Target, the DnaA C-terminal domain-containing protein of a Bacteroidales bacterium: MDKINIELHENCENWVMYEFAKRLGITPMQLIAPNKKPRISDVRQLYCKLRYELHGLTFVELGEELGRAHTTVRYGVLRINDLLRLNDKRTLAMWNRVRDISELPI

Starting antibody Fv: VH: EVQLVESGGGLVQPGGSLRLSCAASGFTLRYYKMHWVRQAPGKGLEWVAATLLLIGITTYADSVKGRFTISADTSKNTAYLQMNSLRAEDTAVYYCARDLRRGSRVMAYWGQGTLVTVSS VL: DIQMTQSPSSLSASVGDRVTITCRASQSVLRFLAWYQQKPGKAPKLLIYSADTLQSGVPSRFSGSRSGTDFTLTISSLQPEDFATYYCQQYFDLYTFGQGTKVEIK

Computed backbone of the complex, before any changes:
């Protein structure tokens, strides 16, 4: 992969992940790292929801992005949707901060 | 106007290779998920592979993993499907398709297809 | 893998008839289901997505519905141009097409 392609790829990946993390007060590394803290797991599941439902990534593609099995990603999207359906106050507040993030870097 | 034009189909012997092209116009290829879908003669549709160039992700159906590779030339706004170790069961019309809109995963725009025949 | 089973495999109907095609998913796909029409020698054409949302430019005689893992495409009054094969497709976890339903005009 040449230098130009690497920079574009990194900028695009970093942009959505960076913007999502920024709005929720965490780092992109916290999304990727093998971390089981409930708060970070909830945030990661919201990231998966955004990308799967609004940005069109499949569970497999998200698994590759996050270093997780696609079944873990699928479970996470279903679980976080359950929390939102039950009007979980913290989850809804976080979702409202990130739900309008565009997949394009503008 | 969104258009997709496949090319590169033809007759090839089993074990051979072929590269298909999908030339896109009316949109910038790198920003949309692109699919390859095939249809054997008289049979149904089968999803083969997808790419989202923006983040460098490709995904393949199990039936073609290790034999087929997606690539692209963004300067030509063209995607490619490299098909290696071809088998008779790969005989099909190959379509490329684009999602309805960014983020939808719904295949709304299709090319006309290109026929690949694998026979001795 | 998620299997999509269409029924019937083929049917014959007269112009003006109400036609119903059924698609069953082997597991839940939520509302991530699309319907396509394909005429001989042509590429598939998207009719419906999200189980019941009509694609722009598709005649209103086409409609879709969902009950659990069962999905239905209905043509309220069959027209001569509706002679085609119809495919359902799930896009919940990767992509799987049904085997198709051929509609023939008597």

The site centred on the target's G56–T58 loop and nearby helices, which presented aromatic Y52 and F59, acidic E61 and basic R74. Binder residues carry H: (heavy) or L: (light), target residues have no prefix, and numbering is sequential along each chain. All structures and binding outcomes were computed, and none was checked by experiment.

## Variant 1

H:I57->V shortened a CDR-H2 side chain resting against E61. Predicted binding was about the same, and the starting design remained the parent. Valine still reached E61, so the extra methyl group seemed dispensable.

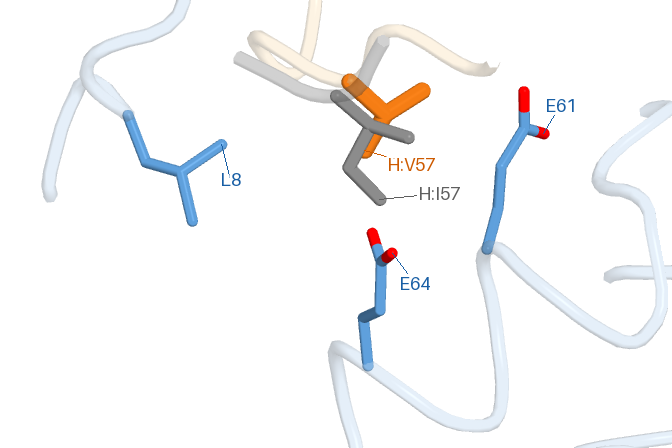
H:I57->V beside E61 and E64, with the old side chain gray, the new one orange and target residues blue. These views use one predicted model apiece and draw its polar contacts as dashes; the text follows the consensus of the predictions, so the two can differ.

## Variant 2

H:L54->W/L:F92->N changed a CDR-H2 leucine touching C12 and L104, and a CDR-L3 phenylalanine lying against F59, R74 and L78, its backbone hydrogen-bonded to Y52. The variant was predicted to bind far worse and could not be placed reliably. Either tryptophan's bulk or the loss of the phenyl ring could have been responsible.

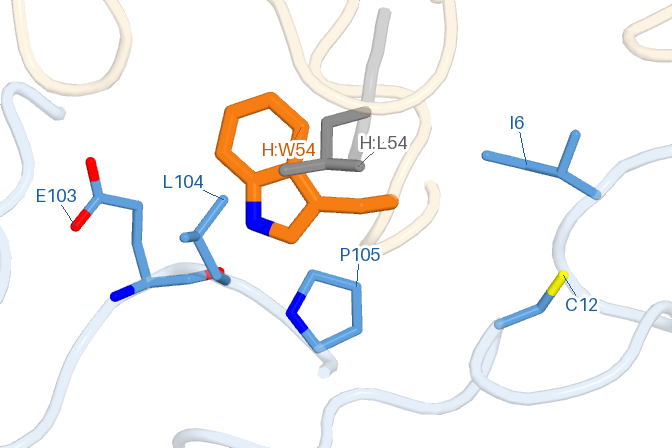
H:L54->W near C12, E103 and L104.

## Variant 3

H:L54->V/H:G103->S/L:L94->I altered the leucine on C12 and L104, a CDR-H3 glycine sharing a backbone hydrogen bond with G56, and a CDR-L3 leucine on T58 and V60. Predicted binding was worse. With no dependable bound structure, the cause could not be traced to any one replacement.

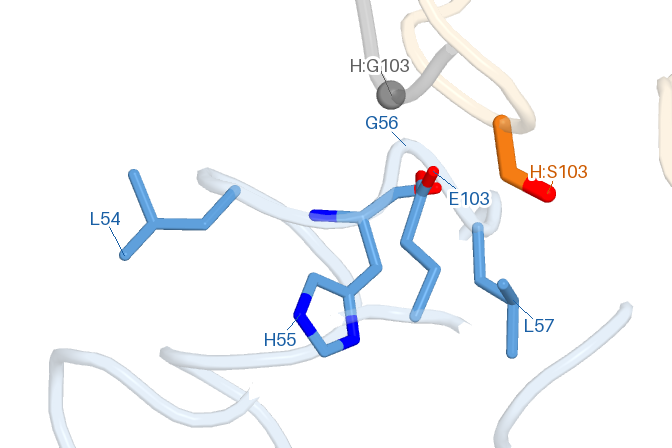
H:G103->S near H55, G56 and L57.

## Variant 4

L:L30->I/L:L94->V replaced a CDR-L1 leucine grazing L78 and the leucine on T58 and V60. The prediction hardly moved, and the parent stayed. Isoleucine still grazed L78, valine kept only V60, and H:T59 gained packing against E61. Both sites apparently tolerated these similar aliphatic side chains.

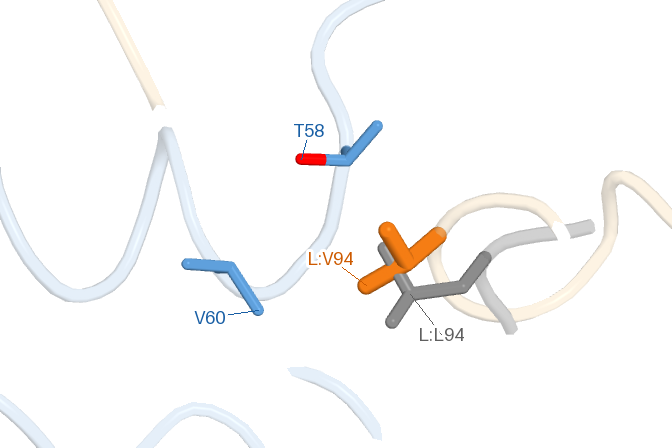
L:L94->V beside T58 and V60.

## Variant 5

H:I55->T/L:F92->S put small hydroxyl side chains in place of a CDR-H2 isoleucine on L57 and the ring on F59, R74 and L78. This pair was predicted to bind far worse, with no trustworthy placement. As in variant 2, the ring was gone, suggesting that its broad nonpolar contact mattered, though neither variant isolated it.

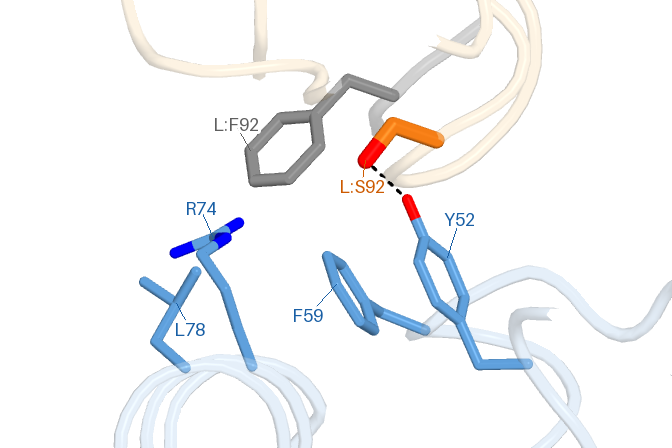
L:F92->S among Y52, F59, R74 and L78.

## Variant 6

H:K33->R exchanged a CDR-H1 lysine that formed a salt bridge with E61 and a hydrogen bond to the G56 backbone. Predicted to bind better, it became the parent.

Arginine kept both interactions, and its broad guanidinium group perhaps spanned the two partners more comfortably. Packing appeared between H:I55 and E61, H:I57 and E64, and H:R105 and T58, while H:T59 lost its hydrogen bond to E61 and L:L94 left T58.

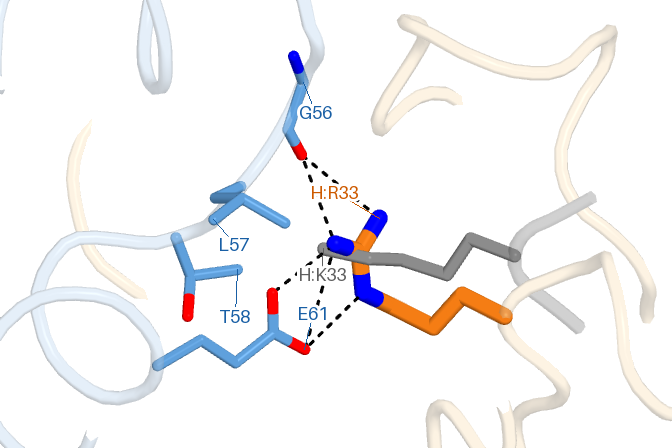
H:K33->R beside G56, T58 and E61.

## Variant 7

L:F92->E/L:D93->Y replaced the ring on F59, R74 and L78, along with the adjacent aspartate, which touched F59 and paired with R74. Modelled binding was far worse, and the binder's position was uncertain. The loop still held one aromatic and one acidic residue, so their order probably mattered: a charge now occupied the packing position, and R74's original partner was gone.

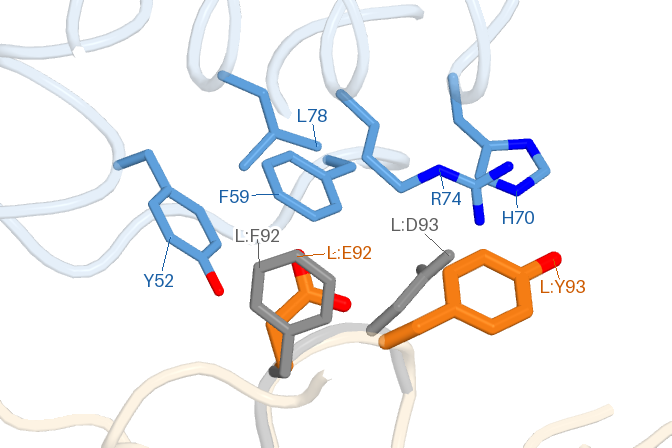
L:F92->E/L:D93->Y overlaid on the parent's pose, near F59, R74 and L78.

## Variant 8

H:R30->Y changed a CDR-H1 arginine with no consistent target contact. The variant was predicted to bind about equally and was not kept. Tyrosine only brushed C12, as might be expected at the rim of the interface.

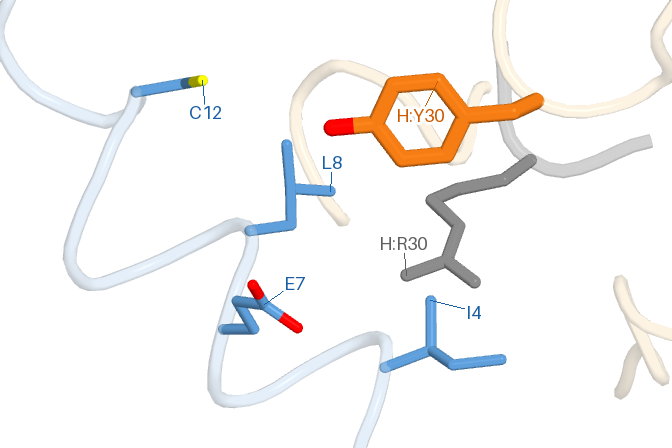
H:R30->Y near E7, L8 and C12.

## Variant 9

H:I57->V/L:L30->M trimmed the isoleucine now on E61 and E64 and replaced the leucine grazing L78. The pair was predicted to bind better, and both replacements were carried forward.

Valine kept both contacts, and methionine lightly touched E53, L78 and N81. The binder shifted, and H:R102 no longer rested on L104. Since the valine alone had been neutral in variant 1, methionine's flexible reach was the likelier contributor, although the parent had changed in between.

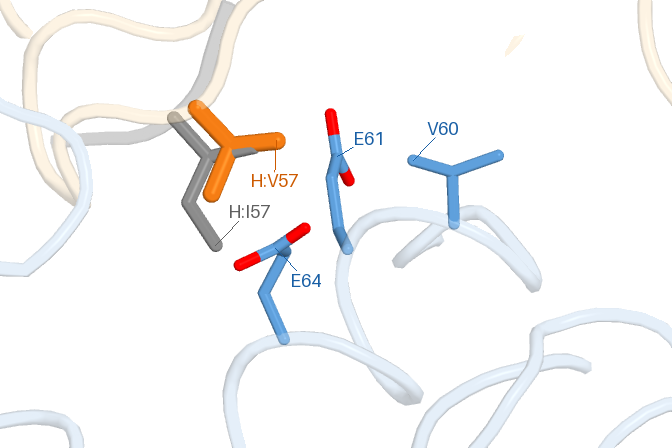
H:I57->V beside V60, E61 and E64.

## Variant 10

L:Y95->W enlarged a CDR-L3 ring that by now only skimmed T58. Predicted binding stayed level, so tyrosine was retained. Tryptophan sat more fully against T58, but the added contact brought no evident benefit.

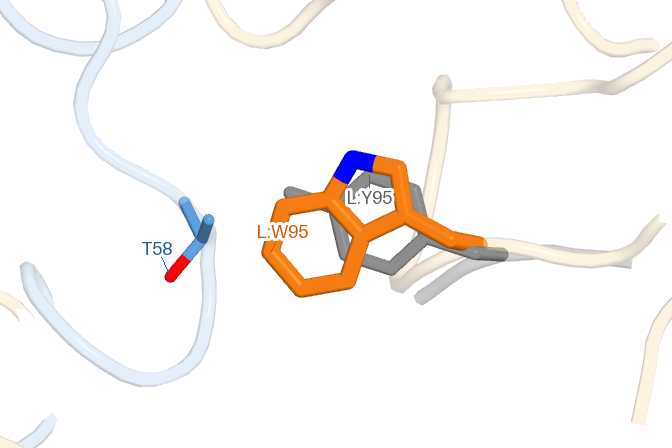
L:Y95->W beside T58.

## Variant 11

H:L52->G/H:I55->D changed two CDR-H2 residues lying on E61, the isoleucine also touching E13. The result was far worse predicted binding, without a reliable complex. Glycine removed a packing side chain and may have loosened the loop, while aspartate was probably repelled by the two glutamates.

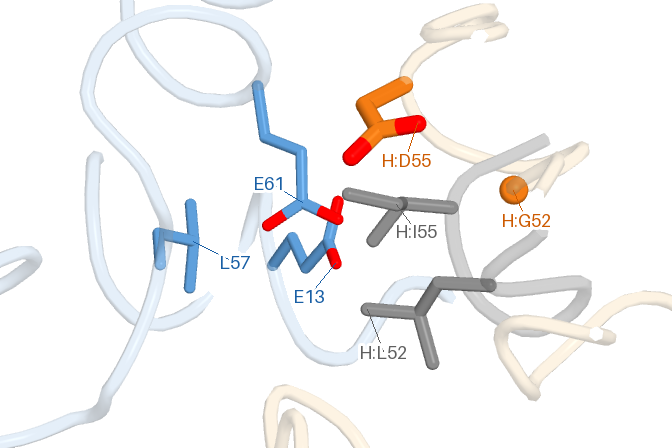
H:L52->G/H:I55->D near E13, L57 and E61.

## Variant 12

H:I55->K/L:F32->Y replaced that same isoleucine on E13 and E61 and added a hydroxyl to the CDR-L1 ring against Y52. This variant was predicted to bind better and took over as parent.

Lysine lay along L57, close to the similarly charged R51, and tyrosine kept the Y52 contact. The surrounding glutamates may have favored a positive charge, but the contacts did not clearly explain the gain or assign it to either replacement.

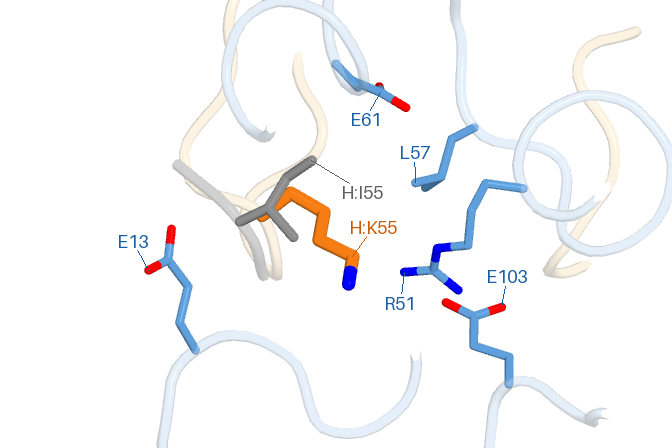
H:I55->K among E13, R51, L57 and E61.

## Variant 13

H:L53->V/H:K55->Y/L:Y32->E changed a CDR-H2 leucine without lasting contacts, the lysine on L57 near R51, and the tyrosine on Y52. Binding was predicted to be far worse.

H:V53 remained off the target, H:Y55 packed and hydrogen-bonded with E103, and L:E32 scarcely reached Y52. H:R102 gained a salt bridge to E103, but H:R33 left T58 and H:R105 lost a hydrogen bond to the L57 backbone. The gains at E103 apparently could not offset a looser hold on Y52 and the central loop.

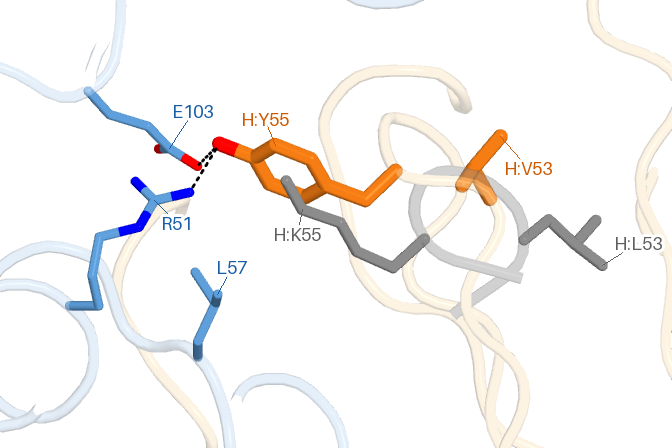
H:L53->V/H:K55->Y with R51, L57 and E103.

## Variant 14

H:R30->Y/H:L53->V/H:G103->S changed two residues lacking stable contacts and the glycine, which now only brushed H55 and G56. Together they were predicted to bind better, and all three entered the parent.

Only serine engaged the target, settling against H55. That made it a plausible contributor, though the other two could have influenced loop shape. Its presence here also suggested that variant 3 had suffered from its other replacements or its different background.

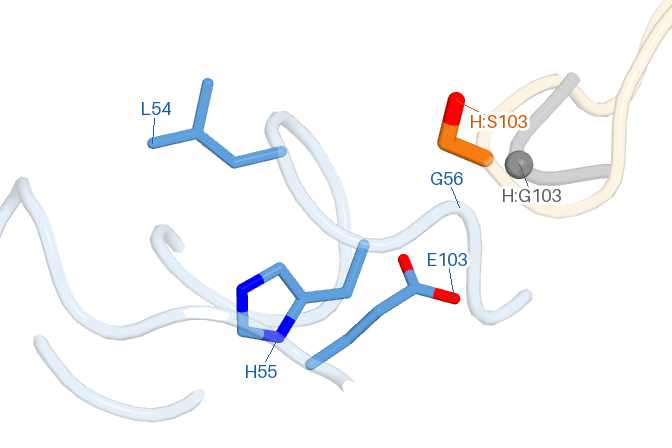
H:G103->S beside H55 and G56.

## Variant 15

H:K55->R/H:S103->I/L:L94->I replaced the lysine, the serine on H55 and a leucine just reaching V60. In this parent, the lysine lay against E13 and L57, still near R51, and formed salt bridges with E13 and E65. The variant was predicted to bind worse.

Arginine stayed by L57 and R51 but paired with E103 instead. H:I103 kept the H55 contact, L:I94 had no steady partner, and H:L52 left E61. Trading two salt bridges for one may have contributed, though the replacements were not separated.

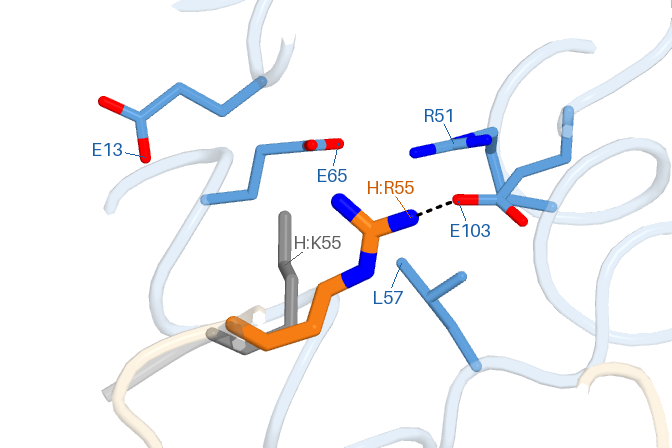
H:K55->R among E13, R51, E65 and E103.

## Variant 16

H:R105->N/L:Y32->F removed the hydroxyl from the ring on Y52 and shortened a CDR-H3 arginine. That arginine lay across Y52, G56 and T58, hydrogen-bonding to the Y52 side chain and the backbones of Y52 and L57. Predicted binding was far worse, and no convincing bound arrangement emerged. Earlier parents had tolerated L:F32, so the likelier cause was asparagine being too short to sustain the arginine's network.

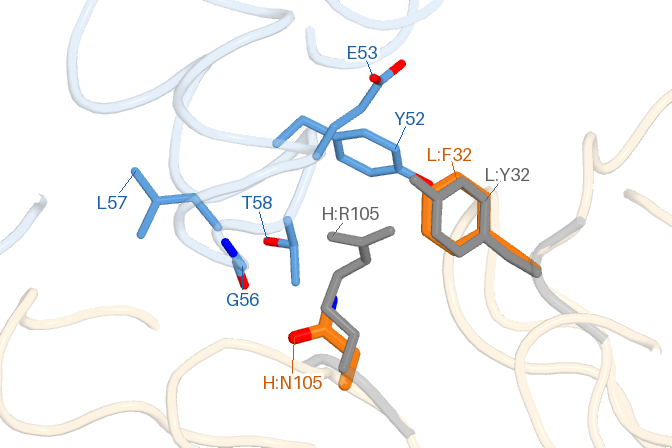
H:R105->N/L:Y32->F overlaid on the parent's pose, near Y52, G56, L57 and T58.

## Final design

Variant 14 was the best overall, predicted to bind far better than the start: VH: EVQLVESGGGLVQPGGSLRLSCAASGFTLYYYRMHWVRQAPGKGLEWVAATLVLKGVTTYADSVKGRFTISADTSKNTAYLQMNSLRAEDTAVYYCARDLRRSSRVMAYWGQGTLVTVSS VL: DIQMTQSPSSLSASVGDRVTITCRASQSVMRYLAWYQQKPGKAPKLLIYSADTLQSGVPSRFSGSRSGTDFTLTISSLQPEDFATYYCQQYFDLYTFGQGTKVEIK

It carried H:R30->Y/H:K33->R/H:L53->V/H:I55->K/H:I57->V/H:G103->S/L:L30->M/L:F32->Y, and its interface was modelled with confidence.

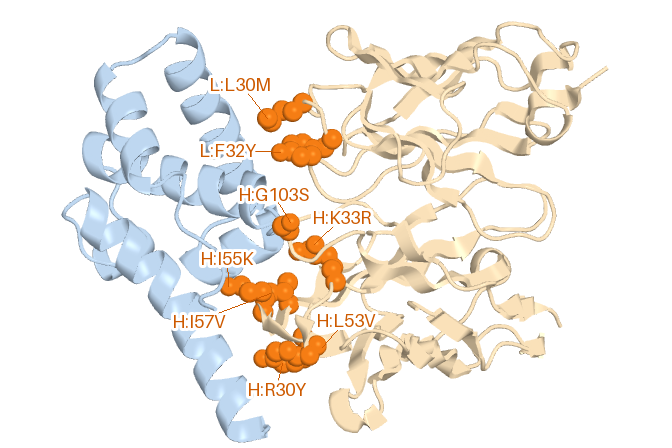
The final complex, with the target pale blue, the binder pale orange and side chains differing from the start as orange spheres.

## What the target wanted

The predictions favored two long hydrogen-bond donors on the central loop: H:R33 joining G56 to E61, and H:R105 holding Y52 and the L57 backbone. They also favored aromatic rings at L:32, against Y52, and L:92, against Y52, F59, R74 and L78, with acidic L:D93 meeting H70 and R74.

Near the target's glutamates, the preferred combination was lysine at H:55, reaching E13 and E65, with aliphatic H:L52 and H:V57 on E61. Small H:S103 on H55 and flexible L:M30 on L78 completed the interface. Of the retained replacements, only H:K33->R improved predicted binding when tried alone.

The predictions disfavored variants that put polar residues at L:92, placed an acid at H:55 or L:32, cut back H:L52 or H:R105, or replaced H:L54, although each of these came with other changes. Larger or aromatic side chains at L:95 and H:30 added contact but, on their own, no predicted advantage.